Mutations in a minibinder directed at a Thermogladius GIY-YIG nuclease family protein

The site on this Thermogladius GIY-YIG nuclease family protein poses a mixed chemical problem. Leucine, isoleucine, proline and phenylalanine side chains from helix and strands lie among arginines and a glutamate, so a binder must cover nonpolar surface while accommodating nearby charges. Nothing here is measured: all structures and effects on binding come from computational prediction.

Target sequence: MKGLYVLVLALGEDLRVVTRGGRVFDLPRGVYFYVGSARGPGGVESRVRRHISKSKRLFWHIDYVTSNPGARVLGYFAVTGKGIREYVLSTLLSEVFEPVKGFGSSDDPAAVSHMFRCQWSIPECLERVSRTLGGLGVTVKFIRAP

Starting binder, 78 residues: MDEQKKLALQALIGIMEEYFNGFPDEEKKGEVIEFFKKEAASDPEAKEAIKAHLTKLLENPEVSEENKEEVRKILASL

Backbone model:
Amino acid sequence: MKGLYVLVLALGEDLRVVTRGGRVFDLPRGVYFYVGSARGPGGVESRVRRHISKSKRLFWHIDYVTSNPGARVLGYFAVTGKGIREYVLSTLLSEVFEPVKGFGSSDDPAAVSHMFRCQWSIPECLERVSRTLGGLGVTVKFIRAP
Amino acid sequence: MDEQKKLALQALIGIMEEYFNGFPDEEKKGEVIEFFKKEAASDPEAKEAIKAHLTKLLENPEVSEENKEEVRKILASL
């Protein structure tokens, strides 16, 4: 896998997202973590630049959030290492954070999500993410939004 | 300071520019400032790491002068 990442984003106000498929997500204002992967030649950096863009075609659930003017991508954790899969990371984060049920998942919406809400202080949430990633025995860097 | 705590601190410092520049939540900003003060008071390595990174923000031309002044106030309180 080319790379995994945990996107850090903030909503300045409550957001209601209605996706093309009719899914509705009510997202209270605050900080969120989104698990993604990038396999293309631009890698994780290129994918995160797409998340930052407000001018893009709405395809993934995350696009409906990041395209909102009240949403701001703050940065991301870049995760590199063989054998780590996206679902492993999303499962581990779901044990720590309140999941946005069914967000970004095509599997079991009630059990797995790729979007997680920070329910503690921002410093505490970042420490919890960092410790979760540190437990995987992989290389992790934080990269702020350009 | 352990490696996971260092990573978390780097992440917090890394998002601070966006958070202070365009994020209007003064309560959340206050939480970050108080966390910096608490960590700096309890861990000299954390204090130096926080000061070094905030000083770098003062050298970044993309940071507004209003935000640089806020960073200077935080630095003075450490």

The binder meets the target through helix 1, the following loop and helix 2. Mutations always refer to the binder. Each variant is compared with the template, the best design up to that point, which is initially the starting sequence.

1. The L12M/N60L variant is predicted to bind much less strongly than the template and is dropped. In helix 1, M12 keeps the leucine's contacts with target P123 and L126 and adds I122, while loop position 60 makes no lasting contact as either residue. These contacts do not explain the decline.

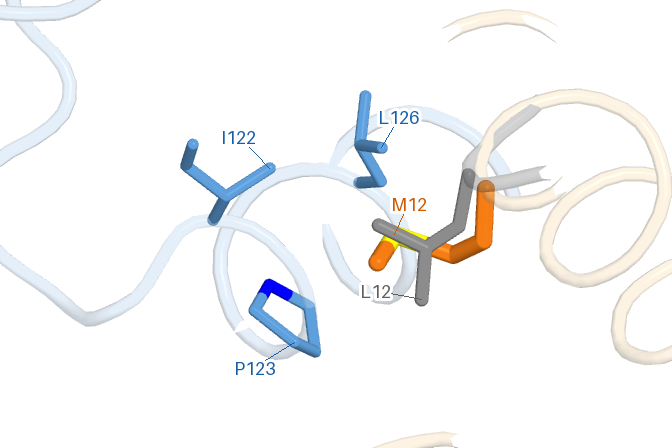
L12M beside target I122, P123 and L126, with the old side chain gray, the new one orange and target residues blue. Each close-up shows one of several predicted models, with close polar atoms joined by dashes; a bond that most other predictions lack is treated as absent in the text.

2. The K5R/N60S variant is expected to bind about equally well, and the template stays. Lysine and arginine at helix 1 position 5 both only graze target E127 and R131, and S60 remains out of steady contact. Both substitutions are conservative and peripheral, which may be why they are tolerated.

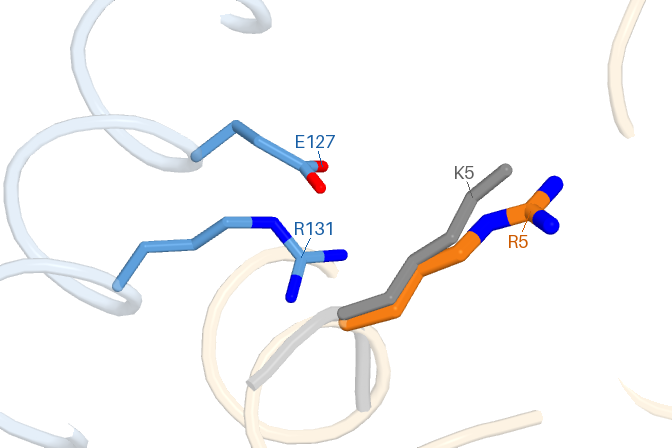
K5R with target E127 and R131.

3. In the Q4L/F23V variant, the predicted association is far weaker, so the template is kept. Q4 in helix 1 originally lies against target S130, R131 and G134, and loop residue F23 against target A10, L11 and G12. The variant cannot be placed reliably. Losing either the polar amide or the ring's reach could be responsible.

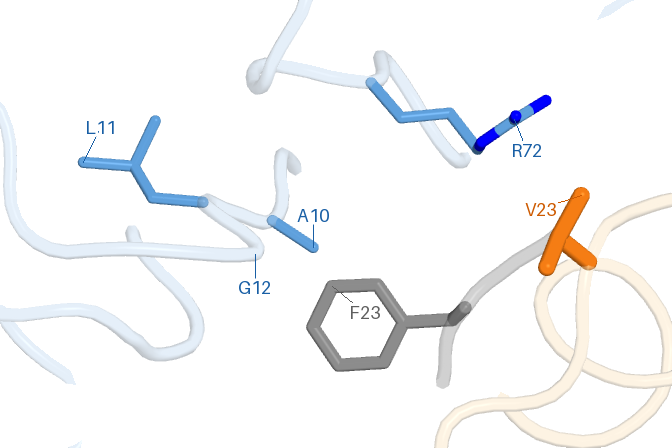
F23V overlaid on the template's pose, with target A10, L11, G12 and R72.

4. A8V/F35Y produces tighter predicted binding and becomes the template. In helix 1, V8 retains the contact with target E127 and reaches L126, plausibly covering more nonpolar surface than alanine. The backbone hydrogen bond to target S130 now comes from binder Q4 instead of position 8. In helix 2, Y35 rests on target P123 as phenylalanine did, and binder E31 gains a hydrogen bond to the backbone of target I122. Neither mutation can be credited alone.

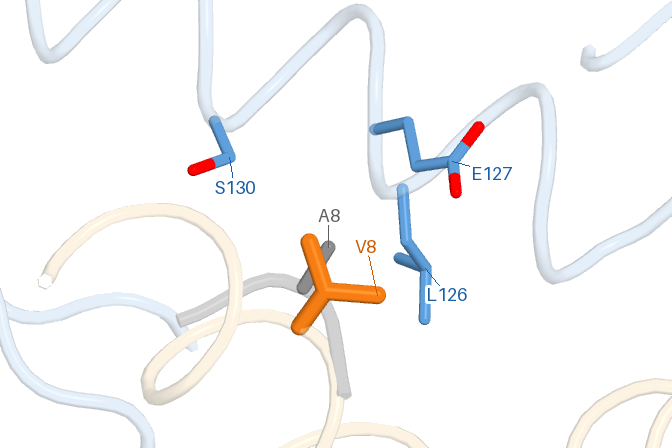
A8V with target L126, E127 and S130.

5. By the model's reckoning, G14E/E31G is a much weaker binder, and it is discarded. E14 in helix 1 contacts target F142 and R144, which glycine only skims. G31, however, gives up the glutamate's packing on target S121 and its hydrogen bond to the I122 backbone. That loss, or glycine's tendency to loosen a helix, may outweigh the new contacts.

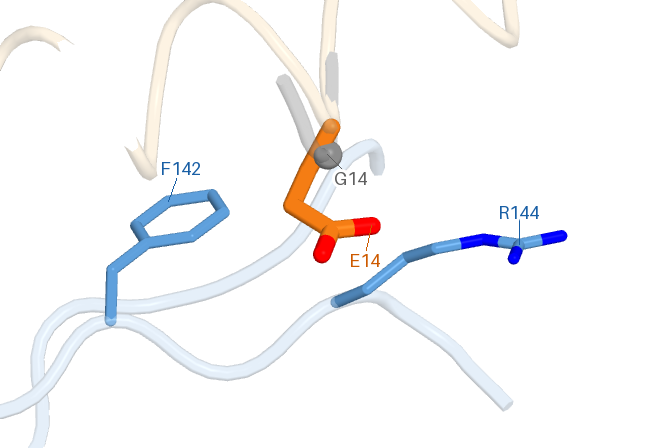
G14E with target F142 and R144.

6. The E17V/E31R variant is expected to be a far poorer binder and is not retained. Valine cannot reproduce the salt bridge from E17 in helix 1 to target R144, and arginine puts a long cation where E31 meets the target I122 backbone. No dependable pose emerges, so the two effects remain unresolved.

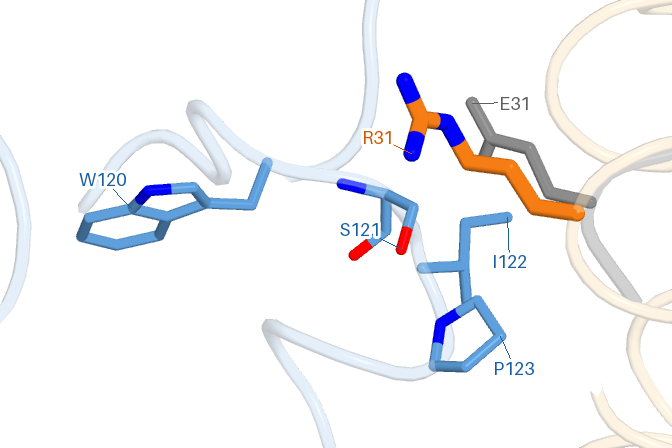
E31R overlaid on the template's pose, with target W120, S121, I122 and P123.

7. Modelled binding of the A11L/F23M variant is much weaker, leaving the template unchanged. L11 in helix 1 adds target L126 to the alanine's partners, F77 and F142, but binder L7 loses F77 and S130, and binder Q4 loses its hydrogen bond. The larger residue may wedge the helix away. M23 also keeps only target A10 of the ring's contacts with A10, G12 and R72.

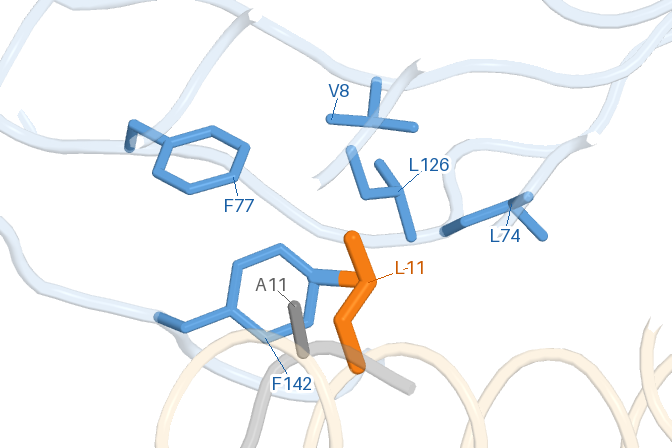
A11L with target V8, L74, F77, L126 and F142.

8. The E18V/H53L variant is predicted to bind better and is carried forward as the template. In helix 1, E18 forms a salt bridge with target R72 and touches L74, whereas V18 packs against R72, L74 and A145. Nonpolar contact may be worth more here than an exposed ion pair. Binder Y35 also gains a hydrogen bond to target E127, although binder E39 now lies near that like charge. Position 53 in helix 3 has no lasting target contact, but an indirect contribution is possible.

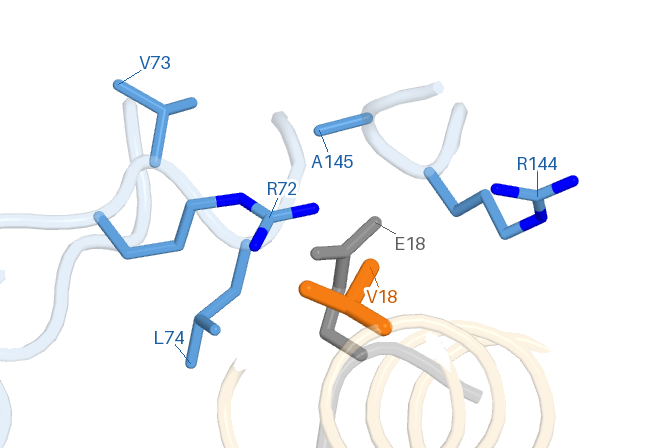
E18V with target R72, V73, L74, R144 and A145.

9. In the E31L/V32Y variant, the computed interaction is far weaker, and the template stands. Y32 in helix 2 lies against target I122 and P123, where valine only brushes P123. L31 cannot make the glutamate's hydrogen bond and loses steady contact, while binder K28 leaves target I122 and binder D25 loses its salt bridge to target R29. The added ring apparently does not compensate.

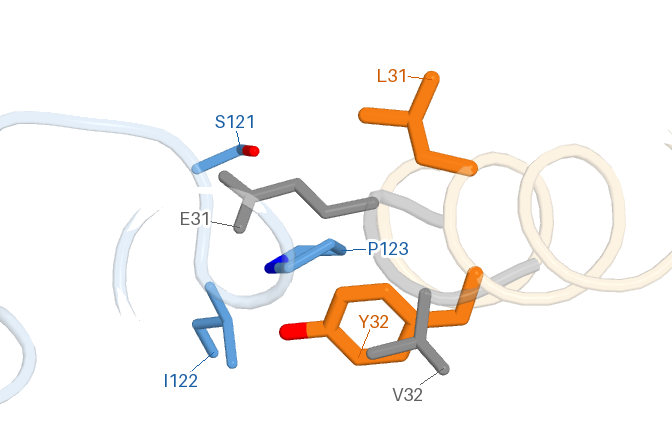
E31L and V32Y with target S121, I122 and P123.

10. V32A/Y35W produces looser predicted binding and is set aside. A32, like valine, scarcely reaches target P123. W35 preserves the contact with P123 and a hydrogen bond to target E127, but lacks tyrosine's packing against E127. The indole may fit less well, though the smaller residue at 32 could also contribute.

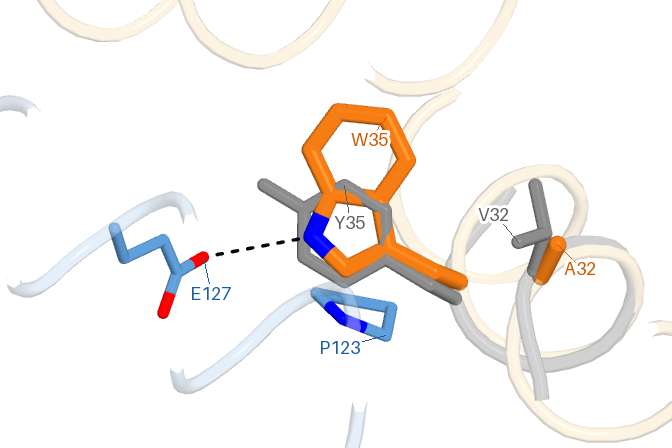
Y35W and V32A with target P123 and E127.

11. The model rates L7H/L12R a much weaker binder, and it is not kept. In the template's helix 1, L7 lies against target F77, V140, K141 and F142, and L12 against target P123 and L126. The variant has no convincing placement, plausibly because polar and charged groups are costly to bury on these largely nonpolar patches.

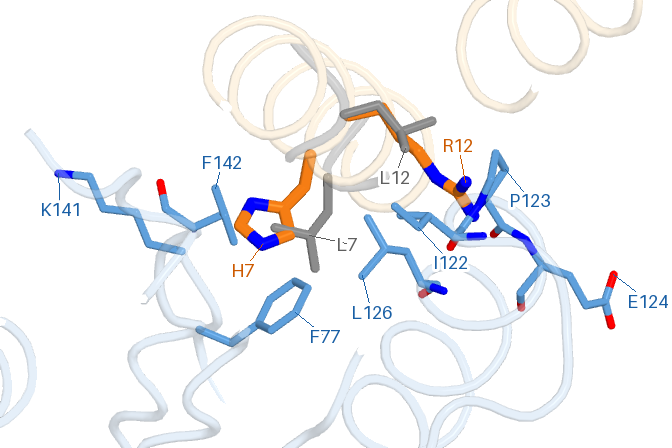
L7H and L12R overlaid on the template's pose, with target F77, I122, P123, E124, L126, K141 and F142.

12. The Y19F/Y35P variant is predicted to be a far poorer binder and is dropped. F19 in helix 1 keeps the tyrosine's contacts with target L74 and I122. P35 still touches target P123 but loses both packing and hydrogen bonding to E127, and binder I15 and V18 lose target F142 and A145, respectively. Proline, which can distort a helix, is the likelier cause.

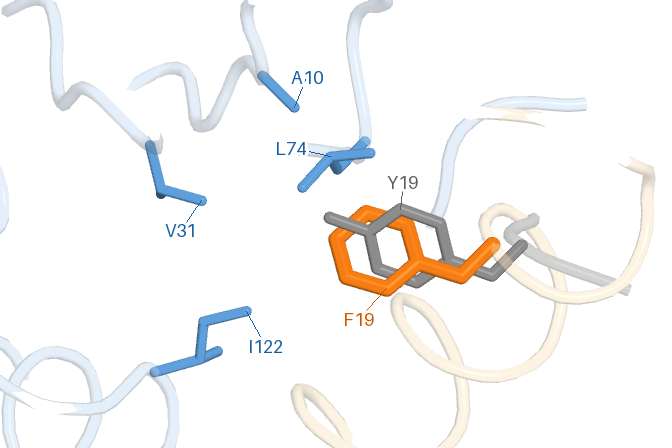
Y19F with target A10, V31, L74 and I122.

13. The F23Y/E31Q variant is computed to bind about as strongly as the template, which is retained. Y23 stays on target A10 but loses R72. Q31 preserves the contact with target S121 and the hydrogen bond to the I122 backbone. Given the glycine, arginine and leucine variants, position 31 seems to need this shape and hydrogen bonding more than a negative charge.

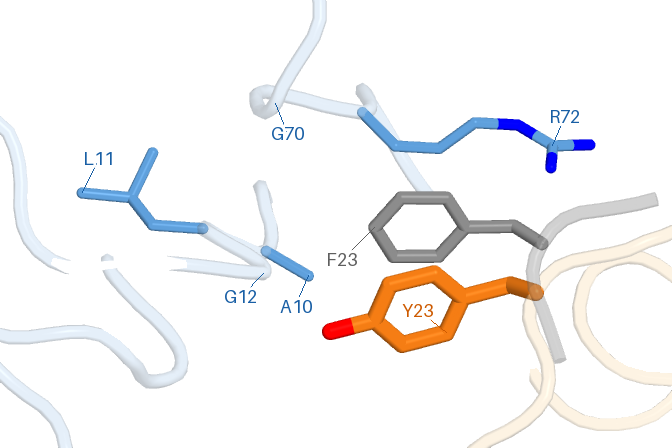
F23Y with target A10, L11, G12, G70 and R72.

14. The V8E/I15D variant is expected to bind far worse and is discarded. In helix 1, V8 normally meets target L126 and E127, and I15 covers target L74 and F142. The variant's position is uncertain, but both mutations would put carboxylates against nonpolar surface, and E8 could also be repelled by target E127.

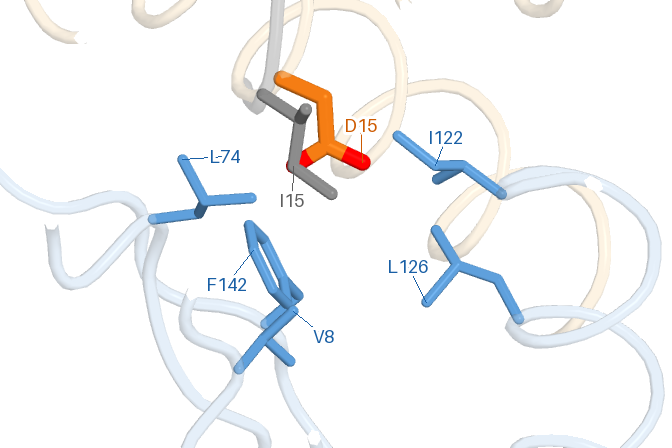
I15D overlaid on the template's pose, with target V8, L74, I122, L126 and F142.

15. In the L12F/N21E variant, predicted binding is much weaker, so the template stays. F12 adds target I122 to the leucine's P123 and L126. Loop residue E21 forms salt bridges with target R72 and R144, where asparagine only grazes R72. Yet binder V18 loses target A145, D25 its bridge to R29, and Y35 its packing on E127. As with methionine, reaching I122 from position 12 accompanies a decline, perhaps through crowding.

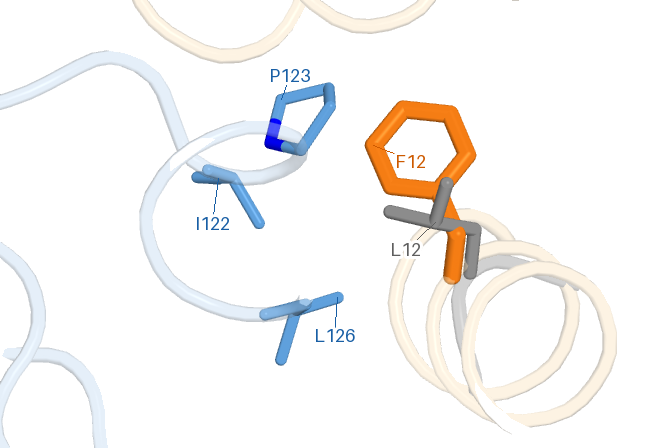
L12F with target I122, P123 and L126.

16. L7K/E17D produces far looser modelled binding and is not adopted. D17 maintains the salt bridge to target R144, whereas K7 keeps only target V140, losing F77, K141 and F142. Binder A11 and I15 also lose target F77 and F142, respectively. Together with the histidine variant, this suggests that position 7 needs a nonpolar side chain.

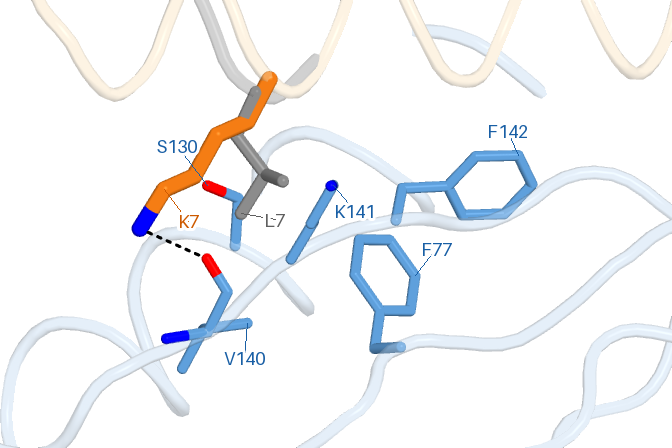
L7K with target F77, S130, V140, K141 and F142.

The best design overall is variant 8, carrying A8V, E18V, F35Y and H53L. It is predicted to bind far better than the starting design, with a confidently modelled interface.

Final sequence: MDEQKKLVLQALIGIMEVYFNGFPDEEKKGEVIEYFKKEAASDPEAKEAIKALLTKLLENPEVSEENKEEVRKILASL

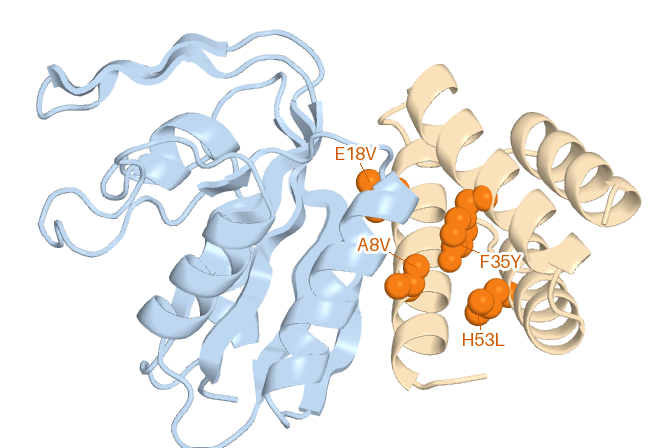
The final complex, with the target pale blue, the binder pale orange and side chains that differ from the start as orange spheres.

Although mutations are only tested in pairs, the predictions favor a closely fitted nonpolar face on binder helix 1. L7, a small A11 and I15 cover the target surface around F77, F142 and L74. V8 and L12 meet target L126, V18 lies against target R72, L74 and A145, and Y19 spans target L74 and I122. Around this face, they favor an aromatic residue at binder position 23 near target A10, glutamate or glutamine at 31 for the target I122 backbone, and tyrosine at 35 for target P123 and E127. Binder Q4 keeps a backbone hydrogen bond to target S130, while E17 and D25 pair with target R144 and R29.

The predictions argue against polar or charged residues at binder positions 7, 8, 12 and 15, extra bulk at 11 or 12, proline at 35, and loss of the hydrogen bond at 31. Added contacts or salt bridges do not by themselves improve predicted binding when the existing packing suffers.